A nanobody against a stress-response A/B barrel protein

The surface covered by this nanobody was mostly helical, with a stretch of loop at one edge, and it mixed small hydrophobic side chains with charged ones. It belonged to a stress-response A/B barrel domain-containing protein from Pseudomonadota. All the structures and binding effects described here came from computation and were never measured.

Target sequence: MIRHVVLIRFRSDMSEAQISAIFNELHELEGRLPGLRAITSGRSKSPEKMERGYMHGFVADFDDWDALQAYQDDLQHQNVGAKLVASAESGKEGILCFDIEVIDRAD

Starting nanobody: QVQLVESGGGLVRTGGSLRLSCAASGSTGRMMFAKWYRQAPGLQREWIATIFGDGDVFYASSVEGRFTGSRENEETVYLYLNNLEPEDTAVYYCEVFNMSDDDTYWGQGTQVTVSS

Predicted complex (target, then binder):
Amino acid sequence: MIRHVVLIRFRSDMSEAQISAIFNELHELEGRLPGLRAITSGRSKSPEKMERGYMHGFVADFDDWDALQAYQDDLQHQNVGAKLVASAESGKEGILCFDIEVIDRAD
Amino acid sequence: QVQLVESGGGLVRTGGSLRLSCAASGSTGRMMFAKWYRQAPGLQREWIATIFGDGDVFYASSVEGRFTGSRENEETVYLYLNNLEPEDTAVYYCEVFNMSDDDTYWGQGTQVTVSS
């Protein structure tokens, strides 16, 4: 399984309603793209306060790297990605992507 | 390279309307999104609206219900300024993200002047 982690520093002139609208568009991909398992999104409420300005994010889980590639090639996802870049502080520099291969640890 | 041309500014009376346009040109210039800003003398630059590739638009609360952004095509966007007031007097700028070189570009600005 591939876990795609995305953290965003949104511009200060973005409202929470506008941010939520972007995440709602992202959630519309669930059930449409083969191999996309789930998307979860939200604002950090971490008591450790180590976000470094990356106060919002989402996690998308995929069956494999091919499913992640299909997501990256999807036009609806590309439109959402453009909205993230437009709304992030300093554009792409305000977006942190982190992809890991999650190993099944069944006994 | 992308070149941006803003146009449509001018002098109007209070309550008047203008249509600003921002046109991109260049061998590979395509807008993923376009942002409108304005700057009055002695003030900080203010974000007004973002027009996305799918035609969706986010607005600053300061222009709520008076300004409308639209996208004509991948190279041209408009900003419709309605019910203008003297405080809307500013230079209006277009900022565009170019997909082909992953960079942003600014136009020269267009002056909007609203008289009493």
């Amino acid at each position: 399984m591939i876990r795609h982690v995305v953290l965003i520093r949104f511009r200060s002139d973005m409202s929470e309603a506008q941010i939520s609208a972007i995440f709602n568009e992202l959630h519309e991909l669930e059930g449409r793209l083969p191999g996309l398992r789930a998307i979860t999104s939200g604002r950090s409420k971490s008591p450790e306060k180590m976000e470094r300005g990356y106060m919002h994010g989402f996690v998308a889980d995929f069956d494999d790297w091919d499913a992640l590639q299909a997501y990256q090639d999807d036009l609806q996802h590309q439109n959402v990605g453009a909205k993230l870049v437009a709304s992030a502080e300093s554009g792409k520099e305000g977006i942190l992507c982190f992809d890991i291969e999650v190993i099944d640890r069944a006994d | 390279q992308v070149q941006l041309v803003e146009s449509g500014g001018g002098l109007v009376r209070t309550g008047g309307s203008l249509r600003l346009s921002c046109a991109a040109s260049g061998s590979t210039g395509r807008m993923m999104f376009a942002k409108w800003y304005r700057q009055a003398p002695g003030l900080q630059r203010e974000w007004i609206a973002t027009i996305f590739g799918d035609g969706d638009v986010f607005y600053a609360s300061s222009v709520e219900g008076r300004f409308t952004g639209s996208r004509e095509n991948e190279e041209t966007v408009y900003l419709y300024l309605n019910n203008l007031e003297p405080e809307d007097t500013a230079v209006y700028y277009c900022e565009v993200f170019n997909m082909s070189d992953d960079d942003t570009y600014w136009g020269q600005g267009t002056q909007v002047t609203v008289s009493s």

Residues are numbered sequentially along each chain, without an antibody numbering scheme. In the starting model, the binder's CDR1 laid M32 against target A82 and F33 against V85 and A86, while binder K35 also reached A86. In CDR2, F52 rested on target K83 and A86, and D54 and D56 formed salt bridges with K83, close to the like-charged target E25. Binder F58 lay against target M14, Q18 and I22, and the backbone of binder Y59 hydrogen-bonded to Q18. Framework W47 touched target D13, and D102 in CDR3 paired with target K92.

Each mutant was made from the running best, initially this design, and compared with it. The changes named below are all in the binder.

The first mutant, K35S with D54G, seemed in the prediction to hurt binding. K35 had sat near the like-charged target R11, but it had also packed against A86 and hydrogen-bonded to its backbone. Serine kept no steady contact, and glycine at 54 gave up the salt bridge to K83. Binder F33 gained a contact with target A82, which apparently did not compensate. Either change could have caused the loss, and neither was kept.

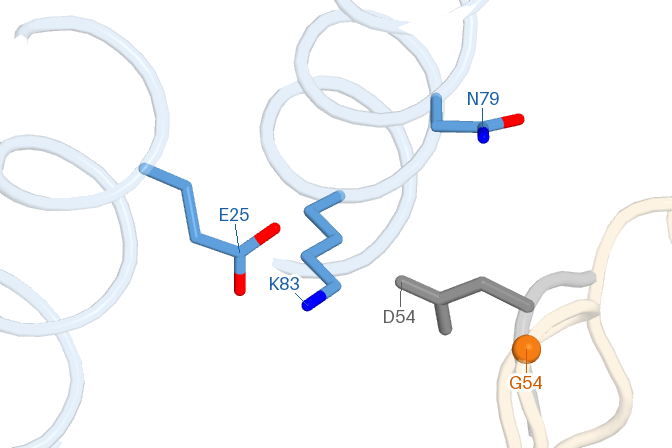
D54G beside target E25, N79 and K83, with the old side chain in gray, the new residue in orange and the target's residues in blue. Here and below, any dashes link polar atoms that lie close in one sampled model; some don't hold up in repeat predictions, and the text doesn't count them.

The mutant carrying T28N and T104S showed a gain in predicted affinity. Neither position, in CDR1 and CDR3 respectively, touched the target steadily before or after, so the contacts did not explain the gain. This mutant became the running best.

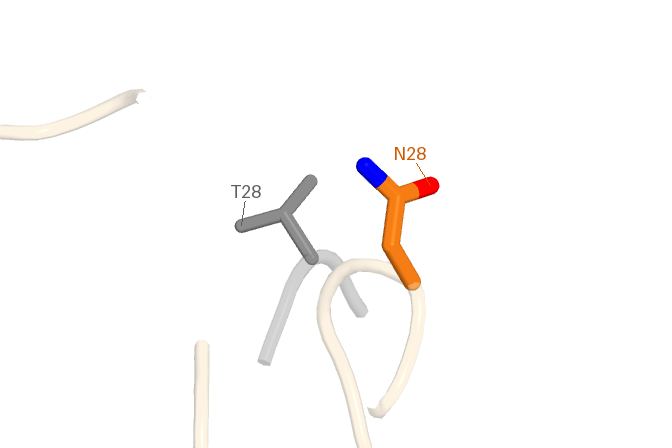
T28N, with no target residue close enough to be drawn.

F52W with D56Y was predicted to make the binder far less potent at binding the target. The mutant could not be placed on the target with confidence, so its contacts were unknown. Tryptophan may have been too large for the space F52 occupied against K83 and A86, and tyrosine could not replace the charge that D56 offered K83. Both changes were dropped.

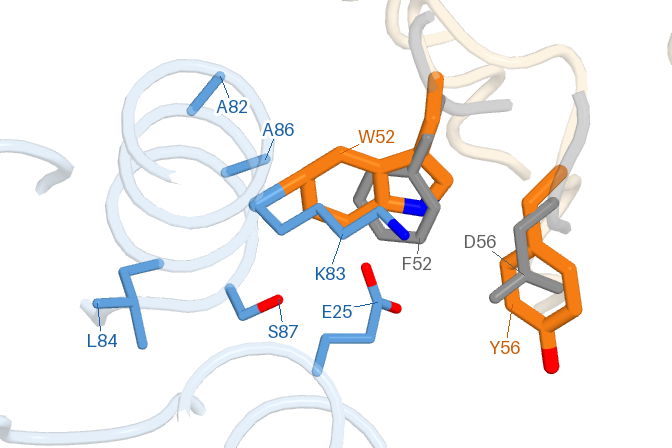
F52W and D56Y near target E25, A82, K83, L84, A86 and S87.

D102F made predicted binding much weaker. In the running best, this CDR3 aspartate both packed against target K92 and formed a salt bridge with it, whereas the mutant had no reliable docked position. A phenyl ring can lie along a lysine chain but cannot balance its charge, which suggested that the charge mattered here. The aspartate stayed.

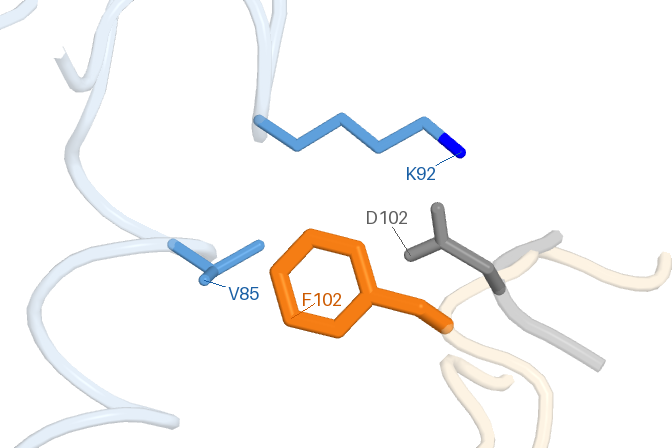
D102F near target V85 and K92.

With F58Y and D102S in place, the binder was expected to hold the target far more loosely. No dependable model of the complex emerged. Tyrosine added a polar hydroxyl to the ring that had lain against M14, Q18 and I22, and serine removed the negative charge facing K92. Either could have been responsible, and the pair was discarded.

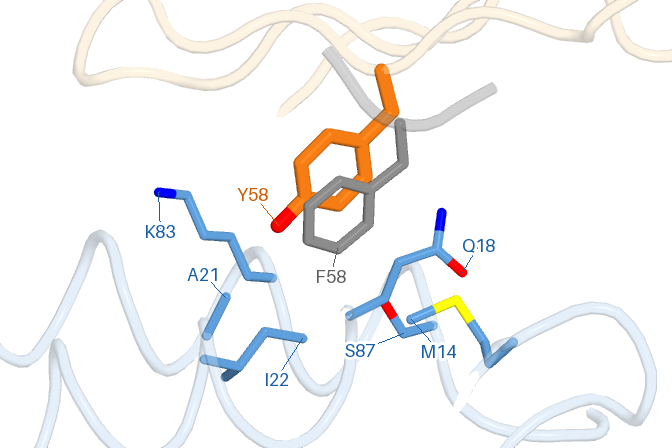
F58Y near target M14, Q18, A21, I22, K83 and S87.

T50I together with F52W appeared to hurt predicted binding badly. T50 in CDR2 had only grazed target R11 and A86, while F52 had been seated against K83 and A86. The mutant's placement was uncertain. Both changes added bulk near A86 and may have crowded it, and the running best stood.

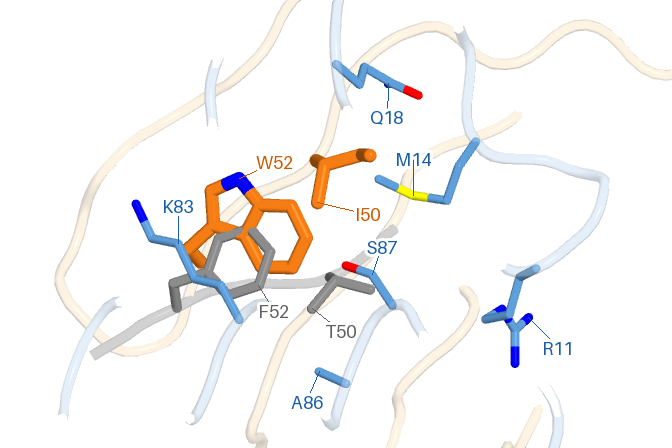
T50I and F52W near target R11, M14, Q18, K83, A86 and S87.

The mutant combining F52W and F97L suffered a large loss in computed affinity, again without a trustworthy binding arrangement, and was set aside. F97 in CDR3 had made no steady target contact, though it might have supported the loop. Tryptophan at 52 had now fared badly with three different partners. That made it the likely culprit, although it had not been tested alone.

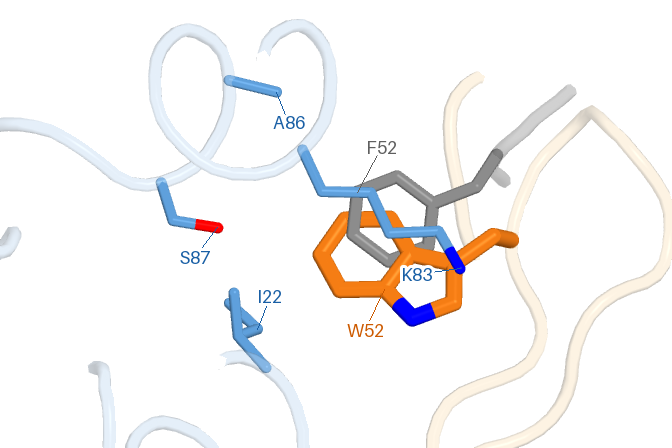
F52W near target I22, K83, A86 and S87.

F58H left the binder, by prediction, far less able to bind than the running best, and it was not kept. The phenylalanine had covered M14, Q18 and I22, but the histidine mutant found no convincing position on the target. Histidine is also aromatic, yet smaller and more polar. This single change therefore suggested that the methionine and isoleucine needed a hydrophobic partner, and that a ring as such was not enough.

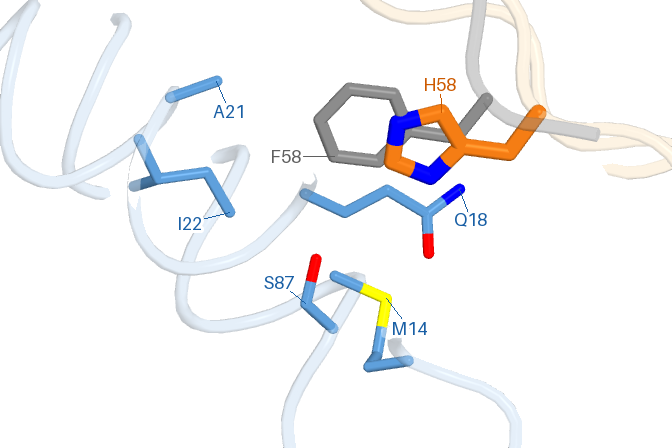
F58H near target M14, Q18, A21, I22 and S87.

D102E made predicted binding stronger. Glutamate preserved the salt bridge to target K92, although the packing that aspartate had made there was no longer seen. Its extra methylene may have let the charges meet in a more comfortable geometry. Set beside phenylalanine and serine at this position, it pointed to negative charge as the useful property. D102E joined the running best.

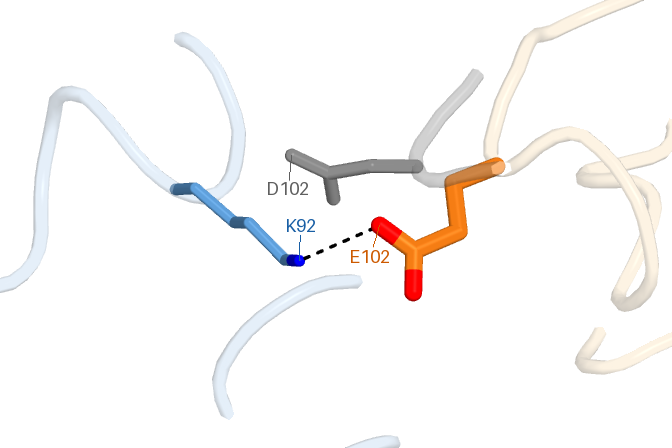
D102E beside target K92.

Once K35E and F58S were introduced, the binder was predicted to bind much more loosely. In principle, glutamate at 35 could have turned the repulsion from R11 into attraction, but it could not donate lysine's hydrogen bond to the A86 backbone. Serine at 58 removed the ring covering M14 and I22. With no credible complex to inspect, the two effects could not be separated, and neither change was carried forward.

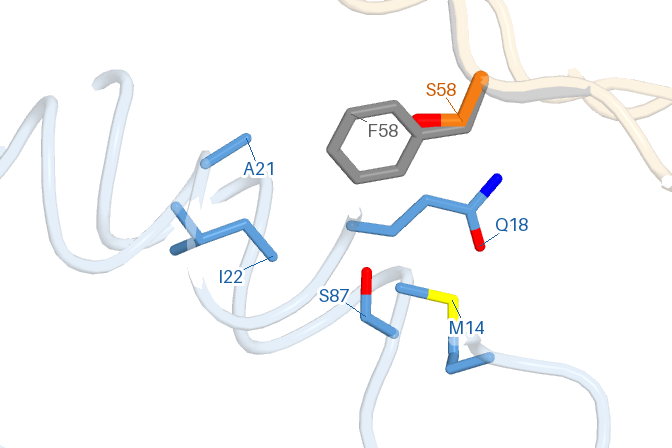
F58S near target M14, Q18, A21, I22 and S87, with the mutant laid onto the earlier design's pose.

F52L with D54Y seemed very damaging to predicted binding, and the mutant could not be docked reliably. Both original residues had engaged target K83, one by packing and one by charge. Leucine lacked the flat face of phenylalanine, and tyrosine lacked the charge of aspartate, so the hold on that lysine may have suffered in both ways. The running best was unchanged.

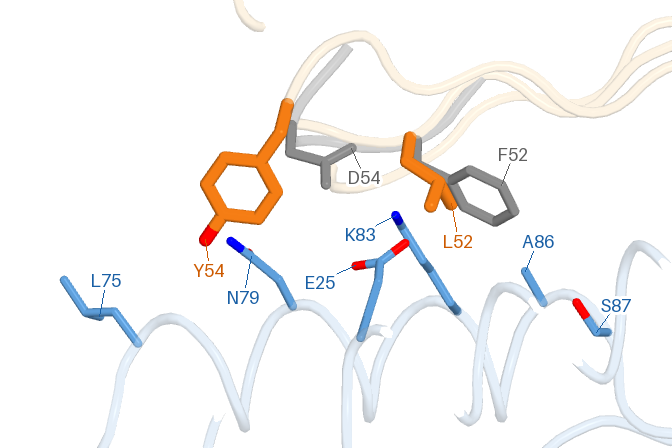
F52L and D54Y near target E25, L75, N79, K83, A86 and S87, with the mutant laid onto the earlier design's pose.

The D54S and F58D mutant showed a steep fall in modelled affinity and was rejected. Here the binder shifted on the target. S54 traded the K83 salt bridge for packing and a hydrogen bond with N79, while D58 made no steady contact. Binder W47 lost target D13, and binder Y59 lost its hydrogen bond to Q18. New contacts joined binder M32 to V85, F52 to A82, and the E102 backbone to K92. The contacts lost around position 58 suggested that its ring had held down that side of the interface, though D54S may have contributed.

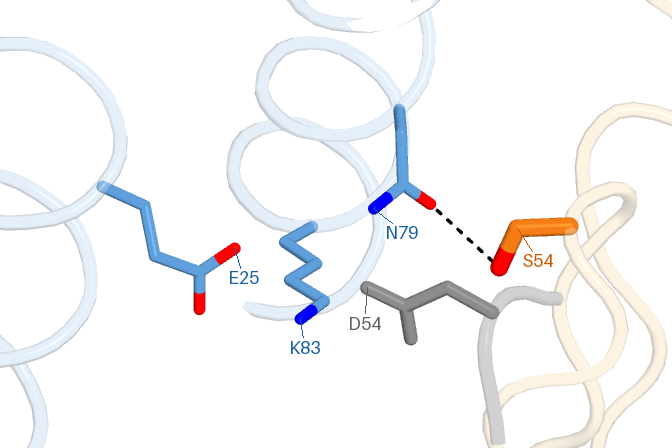
D54S near target E25, N79 and K83.

M31I left the binder about equally potent in the prediction. Neither methionine nor isoleucine at this CDR1 position touched the target steadily, which was consistent with so little effect. The methionine was retained.

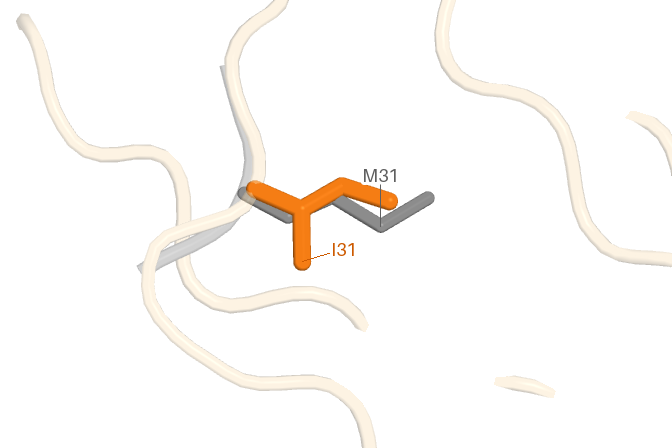
M31I, with no target residue close enough to be drawn.

F52Y made predicted binding far weaker and was not taken up. The only addition to the ring lying on K83 and A86 was a hydroxyl, yet the complex could no longer be modelled with confidence. That group may have lacked room or a hydrogen-bonding partner. Together with the tryptophan and leucine mutants, this suggested a site closely matched to phenylalanine.

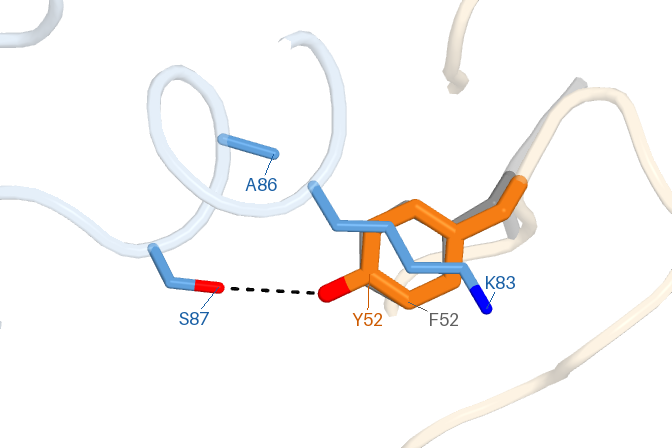
F52Y near target K83, A86 and S87.

With M32E and G53A, the binder was expected to bind about as before. M32 had packed against target A82, whereas glutamate only brushed it, and position 53 in CDR2 made no steady contact as glycine or alanine. The A82 contact thus seemed dispensable, unless the two changes offset each other. Neither was kept.

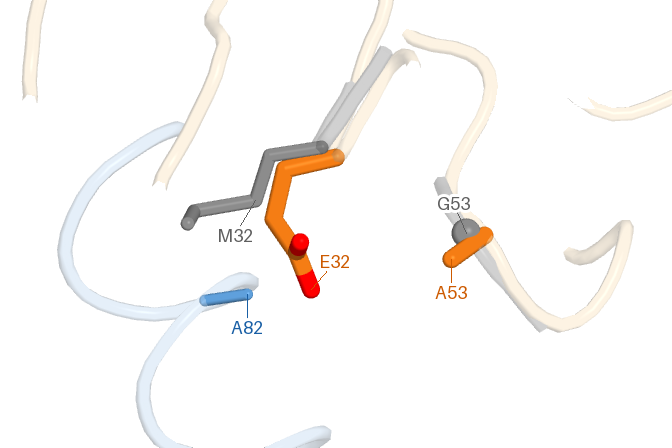
M32E and G53A, shown with target A82.

M99K with D103E appeared to help predicted binding, and the mutant became the running best. Both CDR3 positions were without steady target contacts before and after. An indirect effect on the loop carrying E102 was possible, but the contacts offered no explanation, and neither change could be credited alone.

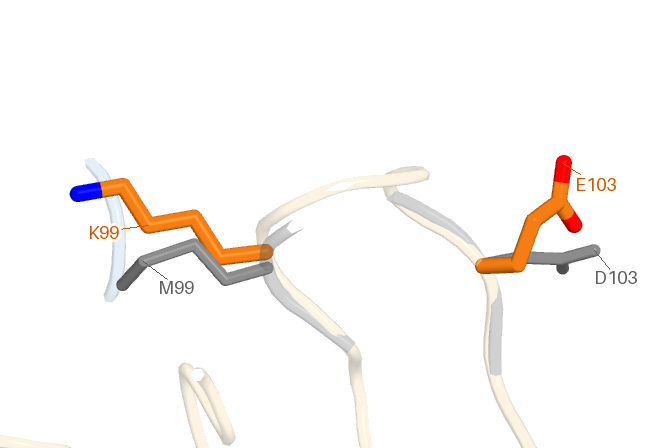
M99K and D103E, with no target residue close enough to be drawn.

This last mutant was the best overall, carrying T28N, M99K, D102E, D103E and T104S. It was predicted to bind far better than the starting nanobody, with a confidently modelled interface. The original contacts were essentially preserved, and binder D54 now also packed against and hydrogen-bonded to target N79.

Final nanobody: QVQLVESGGGLVRTGGSLRLSCAASGSNGRMMFAKWYRQAPGLQREWIATIFGDGDVFYASSVEGRFTGSRENEETVYLYLNNLEPEDTAVYYCEVFNKSDEESYWGQGTQVTVSS

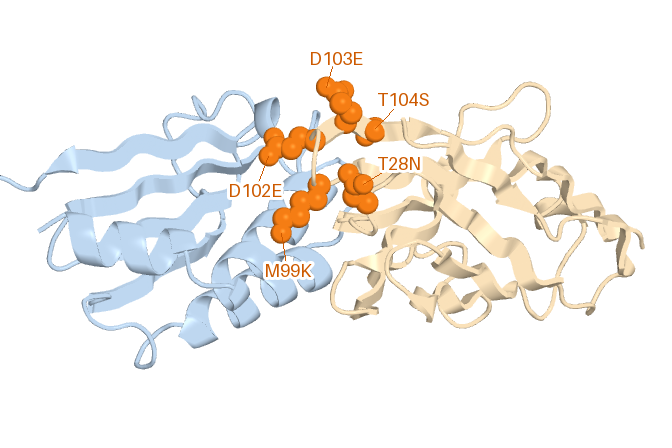
The whole final complex, with the target in pale blue, the binder in pale orange and the side chains that differ from the start as orange spheres.

For this target, the predictions favored phenylalanine at binder position 52, against K83 and A86, and at 58, against M14, Q18 and I22. They favored an acid at 102 facing K92, with glutamate ahead of aspartate. They also supported keeping D54 and D56 beside K83 and K35 at the A86 backbone, despite the like charges nearby, although these residues were only changed in pairs with others. Binder F33, W47 and Y59 completed the interface but were never varied. Positions 31, 32 and 53 seemed tolerant, and some gains came from CDR residues outside the contact surface. The changes to avoid, by these predictions, were resizing either key phenylalanine or making it more polar, and removing the negative charges that faced the target's lysines.